The starting design was a nanobody (VHH) modelled against small ribosomal subunit protein uS5 from Acidithiobacillus ferrooxidans, resting on a largely helical surface with CDR3 supplying most of the contacts. All structures and binding outcomes described here were computed, not measured.

Target sequence: MARENRDTQPNDGMQEKLIHINRVSKVVKGGRQFGFAALMVVGDGDGKVGFGRGKAKEVPAGIQKATDQARRWMTSIPLMRGGTIPYPVEGRHGAARVMLRPAPEGSGVIAGGAMRAVCEAVGLRNVVAKSLGSNNPINVVRATFDAFDKLISPQAIAMKRGKSLKEIRGQGGHDE

Starting binder sequence: QVQLQESGGGLVQPGGSLRLSCAASGFTFRNLPMSWVRQAPGEGREWVSDINADGSSTFYADSVKGRFTIARDNVKNTLYLLMDSLKSDDTAVYYCARPSLSEIGNPGNVPIHWGQGTQVTVSS

Numbering is sequential along each chain and follows no antibody scheme. In CDR3, binder L101 lay against target T75, F145, F148 and D149, and binder R98 formed a salt bridge with that aspartate. Binder S102 and N106 hydrogen-bonded to target R142, and binder E103 to target H93. Binder P33, D50 and I104 gathered around target W73, while binder N31, L32 and F59 touched target S76, I152 and R72, respectively.

## Variant 1: E103→Q

The E103→Q variant was predicted to engage the target about as strongly as the starting design. The neutral amide lost the glutamate's hydrogen bond to target H93 and only grazed H93 and R142. The pose shifted, giving CDR1 new hydrogen bonds to target S76 and I152, which may have compensated. The mutation was not kept.

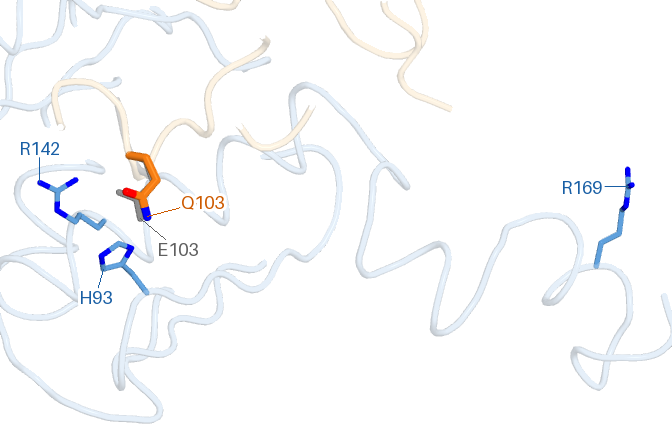
E103→Q near target H93, R142 and R169, with the old side chain in gray, the new one in orange and target residues in blue. Throughout, dashed lines are the polar contacts of just the one model drawn; the text goes by what most predictions agree on, which may be fewer bonds.

## Variant 2: S100→D + I104→V + G105→I

With S100→D + I104→V + G105→I, modelled binding was slightly looser than for the starting design. Binder I105 reached target F51, G52 and Q69, and binder V104 stayed on target W73. Binder D100 formed a salt bridge with target K160 but sat close to the acidic D146 and D149, and backbone hydrogen bonds from binder L101 and S102 disappeared. Charge repulsion may have outweighed the added packing, and the set was dropped.

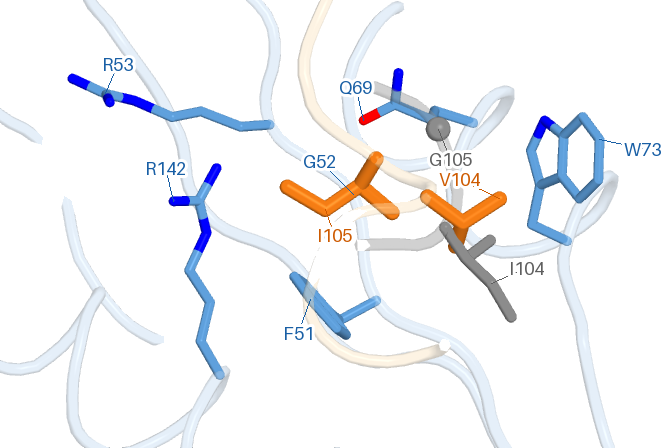
G105→I and I104→V with target F51, G52, Q69 and W73.

## Variant 3: E103→W

Carrying E103→W, the binder was expected to attach about as firmly as before. The indole lay against target H93, R142 and R161, but the hydrogen bond to H93 was gone. In the shifted pose, binder I104 also left target W73, and binder N106 lost its bond to target R142. The larger side chain apparently just traded contacts and was not retained.

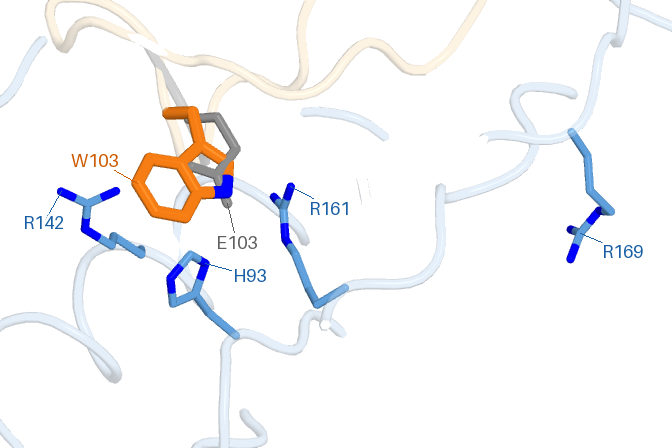
E103→W beside target H93, R142 and R161.

## Variant 4: P33→I + E103→Q + V110→D

The P33→I + E103→Q + V110→D variant was predicted to engage less strongly than the starting design. Binder I33 still touched target W73, Q103 made only glancing contact, and D110 found no lasting partner. CDR1 rearranged, giving up contacts with target S76 and I152. Because E103→Q alone had been neutral, the cost probably involved losing the rigid proline or adding the aspartate. None of the three was kept.

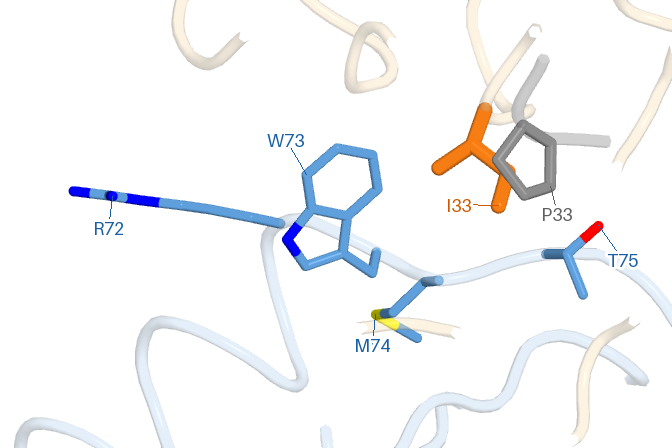
P33→I with target R72, W73, M74 and T75.

## Variant 5: P99→E + S100→D + N106→S + P111→L

For P99→E + S100→D + N106→S + P111→L, computed binding was far looser, and the starting design stayed. The complex could not be modelled reliably, so the new contacts were unknown. Binder positions 99 and 100 had bordered target D149, where two carboxylates would plausibly be repelled. Removing two prolines may also have loosened CDR3, and shortening binder N106 put its bond to target R142 at risk.

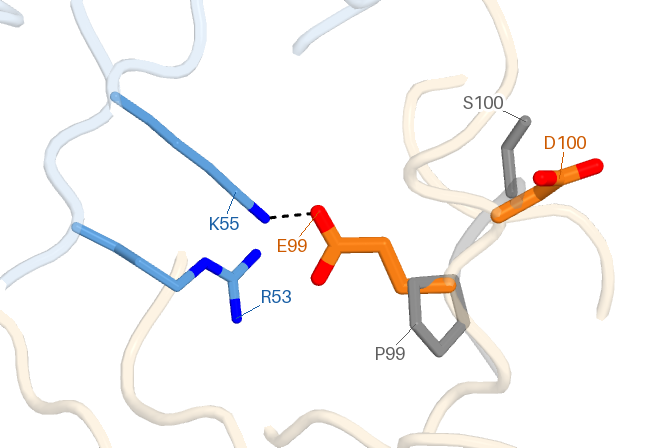
P99→E and S100→D with target R53 and K55, the old binder superimposed on the new pose.

## Variant 6: G105→I

Carrying G105→I alone, the binder was expected to attach more firmly. The glycine had only skimmed target Q69 and W73, whereas isoleucine packed against both and against F51 and G52. The pose adjusted, and binder E103 gained a salt bridge with target R142. The branched hydrocarbon probably covered nonpolar surface that glycine left exposed, which suggests that its companion mutations had masked the benefit in variant 2. This became the best design so far.

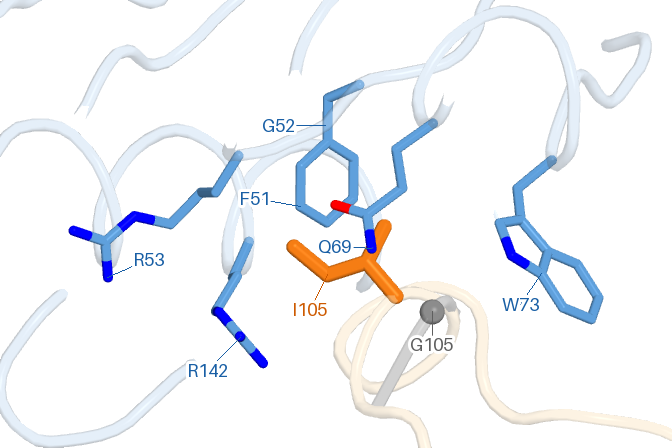
G105→I among target F51, G52, Q69 and W73.

## Variant 7: T28→L + A53→P + V110→R

The T28→L + A53→P + V110→R variant engaged the target more strongly in the model than the best design so far. Binder T28 had lacked a stable contact, but leucine packed against target I152 and the two backbones hydrogen-bonded. Binder N31 gained a bond to the backbone of target S76. Binder P53 only brushed target M74, and binder R110 had no persistent partner. Better anchoring of CDR1 was the likeliest explanation, although no mutation was isolated. All three were carried forward.

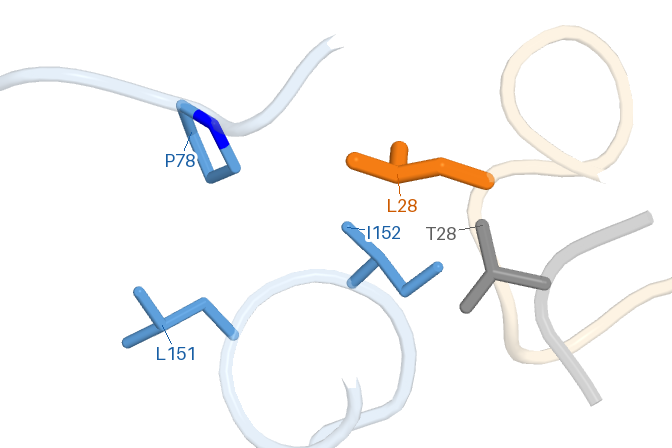
T28→L near target P78, L151 and I152.

## Variant 8: N52→S + S100→N + E103→R + I105→T

With N52→S + S100→N + E103→R + I105→T, predicted binding was much like that of the best design so far. Binder S52 lost the asparagine's contacts with target R72 and W73, while binder N100 remained peripheral. Position 103 exchanged its salt bridge with target R142 for packing against H93. Binder T105 lost target W73 but kept F51 and made a backbone hydrogen bond to Q69. Gains and losses seemed to cancel, and the set was not adopted.

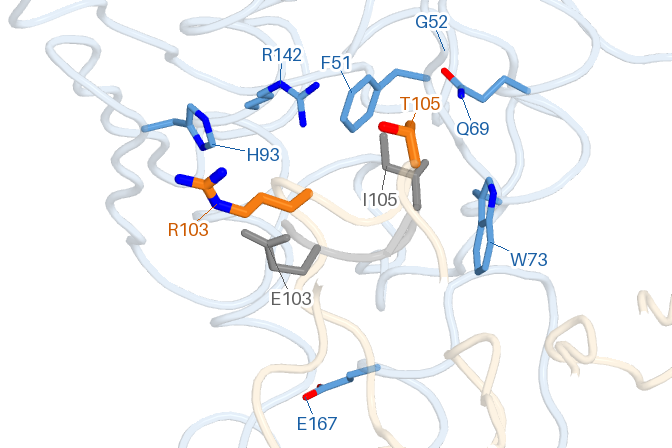
I105→T and E103→R with target F51, Q69, W73, H93 and R142.

## Variant 9: S102→A + I104→V + N106→D + P111→Y

Carrying S102→A + I104→V + N106→D + P111→Y, the binder was predicted to attach more firmly. Binder A102 preserved the contacts with target R142 and D146, since the hydrogen bond came from its backbone and needed no hydroxyl. Binder V104 kept target F51 and W73 but lost T75. Binder D106 and Y111 lightly touched target R142 and W73, respectively, and binder P99 now packed against that tryptophan. An acid near the target arginine may have helped, but the contributions could not be separated. All four were kept.

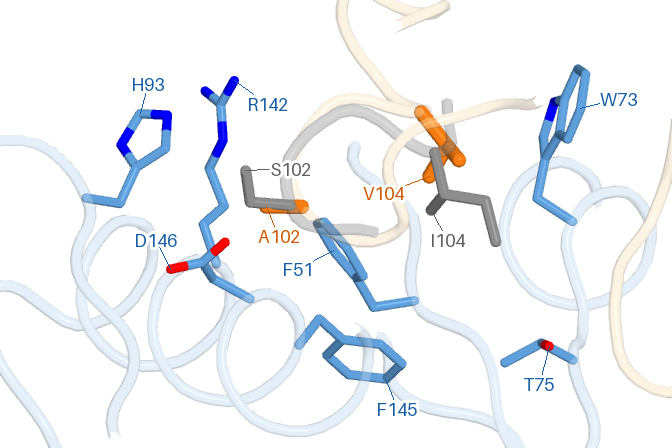
S102→A and I104→V with target F51, W73, R142 and D146.

## Variant 10: N31→W + F59→E + L101→I

The N31→W + F59→E + L101→I variant was computed to engage about as strongly as the best design so far. Binder W31 retained the backbone pairing with target S76 and extended over I77 and P78, and binder position 59 switched from target R72 to W73. Binder I101 held the leucine's contacts except target I152, which binder L28 also released as the pose moved. The new packing apparently only offset the losses, and the mutations were set aside.

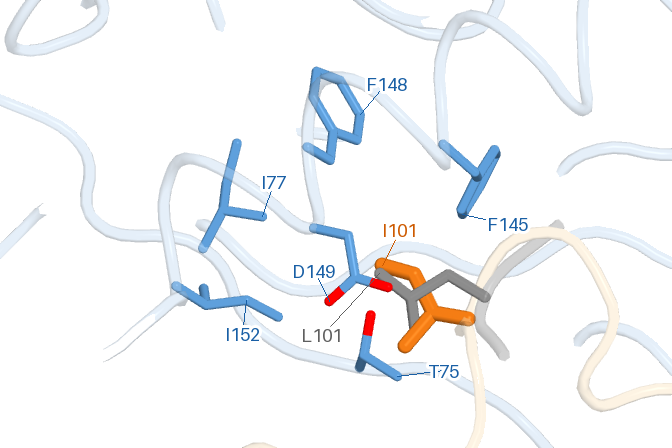
L101→I among target T75, F145, F148, D149 and I152.

## Variant 11: N31→H + A102→D + I105→V

For N31→H + A102→D + I105→V, predicted binding was far looser, and the set was discarded. No dependable pose emerged to explain why. Binder A102 had sat against target D146, so an aspartate there could have caused repulsion and crowding. Histidine might also have disturbed the hydrogen bonds to target S76, and valine offered less reach toward target F51.

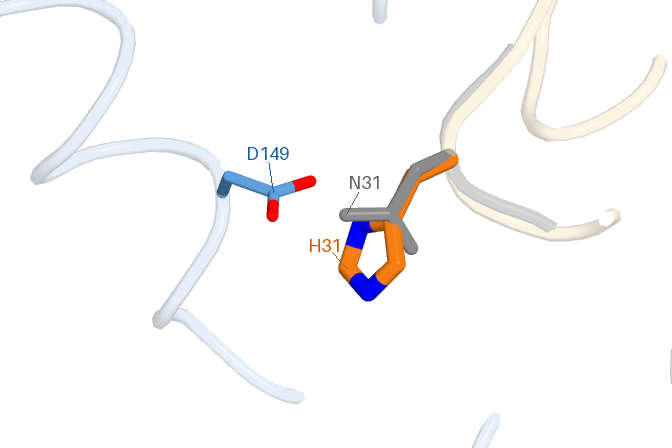
N31→H with target D149, the old binder superimposed on the new pose.

## Variant 12: L28→W + L32→M + P99→I + I105→A

Carrying L28→W + L32→M + P99→I + I105→A, the binder was expected to attach less firmly. Binder W28 spread across target S76–P78 and I152–P154 but lost the backbone bond to I152. Binder position 32 moved from target I152 to D149, and binder I99 lost the proline's contact with target W73. Binder A105 touched only target Q69, giving up F51 and G52. That loss fitted the value of isoleucine seen in variant 6, though any of the four could have contributed. None was kept.

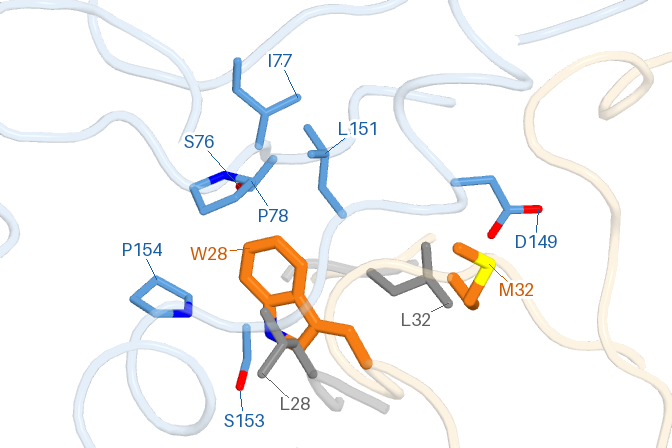
L28→W and L32→M near target S76, P78, D149 and P154.

## Variant 13: N52→S + S100→N + E103→R + I112→A

The N52→S + S100→N + E103→R + I112→A variant was predicted to engage about as strongly as the best design so far, which remained in place. Binder positions 52, 100 and 112 had little or no contact before or after. Binder R103 gave up the glutamate's bonds to target H93 and R142, and binder L101 lost its backbone bond to target D149. New CDR1 contacts with target P154 and Q155 may have made up the difference.

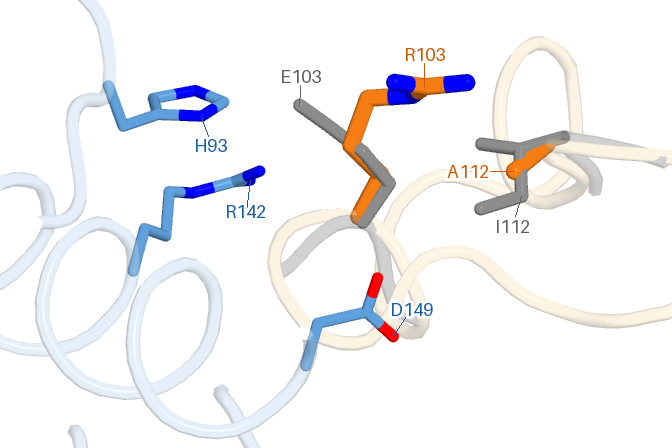
E103→R and I112→A with target H93, R142 and D149.

## Variant 14: R30→S + E103→R + I112→A

With R30→S + E103→R + I112→A, modelled binding was tighter, and all three were kept. Binder R103 lay against target H93, while binder D106 took over the salt bridge to target R142. Neither S30 nor A112 of the binder made a stable contact. Variant 13 had shared two of these mutations without benefit, so the difference lay in R30→S, in retaining binder N52 and S100, or in both.

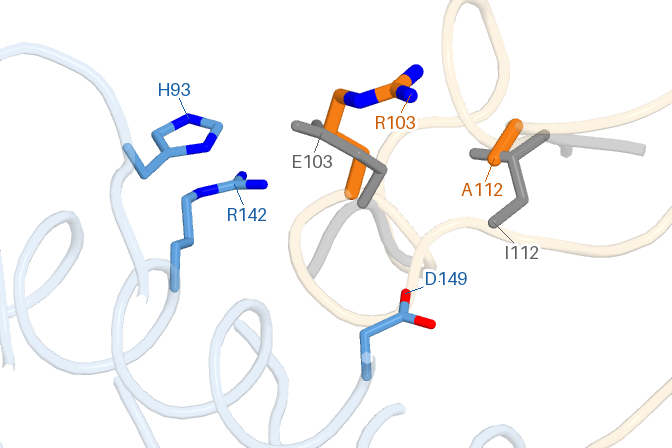
E103→R and I112→A beside target H93, R142 and D149.

## The final design and what the target favored

Variant 14 was the best design overall, with far stronger predicted binding than the start and a confidently modelled interface. It combined the mutations of variants 6, 7, 9 and 14.

Final binder sequence: QVQLQESGGGLVQPGGSLRLSCAASGFLFSNLPMSWVRQAPGEGREWVSDINPDGSSTFYADSVKGRFTIARDNVKNTLYLLMDSLKSDDTAVYYCARPSLARVIDPGNRYAHWGQGTQVTVSS

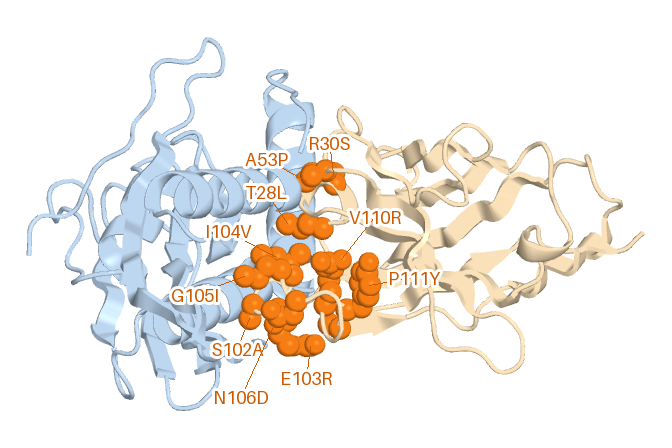
The whole final complex, with the target in pale blue, the binder in pale orange and side chains that differ from the start as orange spheres.

The predictions favored a hydrophobic CDR3 core: an aliphatic residue at binder position 101 against target F145 and F148, and isoleucine at binder position 105 against target F51, G52 and Q69. G105→I was the only mutation shown to help on its own. Target W73 was covered by binder P33, D50, V104 and, in the final model, R110. In CDR1, the favored designs placed leucines at 28 and 32 against target I152, with binder N31 hydrogen-bonding to target T75 and S76.

Complementary charges surrounded this core, with binder D50, R98 and D106 paired to target R72, D149 and R142, respectively. A small neutral residue suited binder position 102, whereas 103 tolerated acidic, neutral, aromatic and basic side chains. The predictions disfavored designs that put acids at binder positions 99, 100 or 102, near target D146 and D149, and those that replaced binder P33 or P99 or trimmed I105 to valine or alanine. These cautions remain inferences, because each came from mutations tested in combination.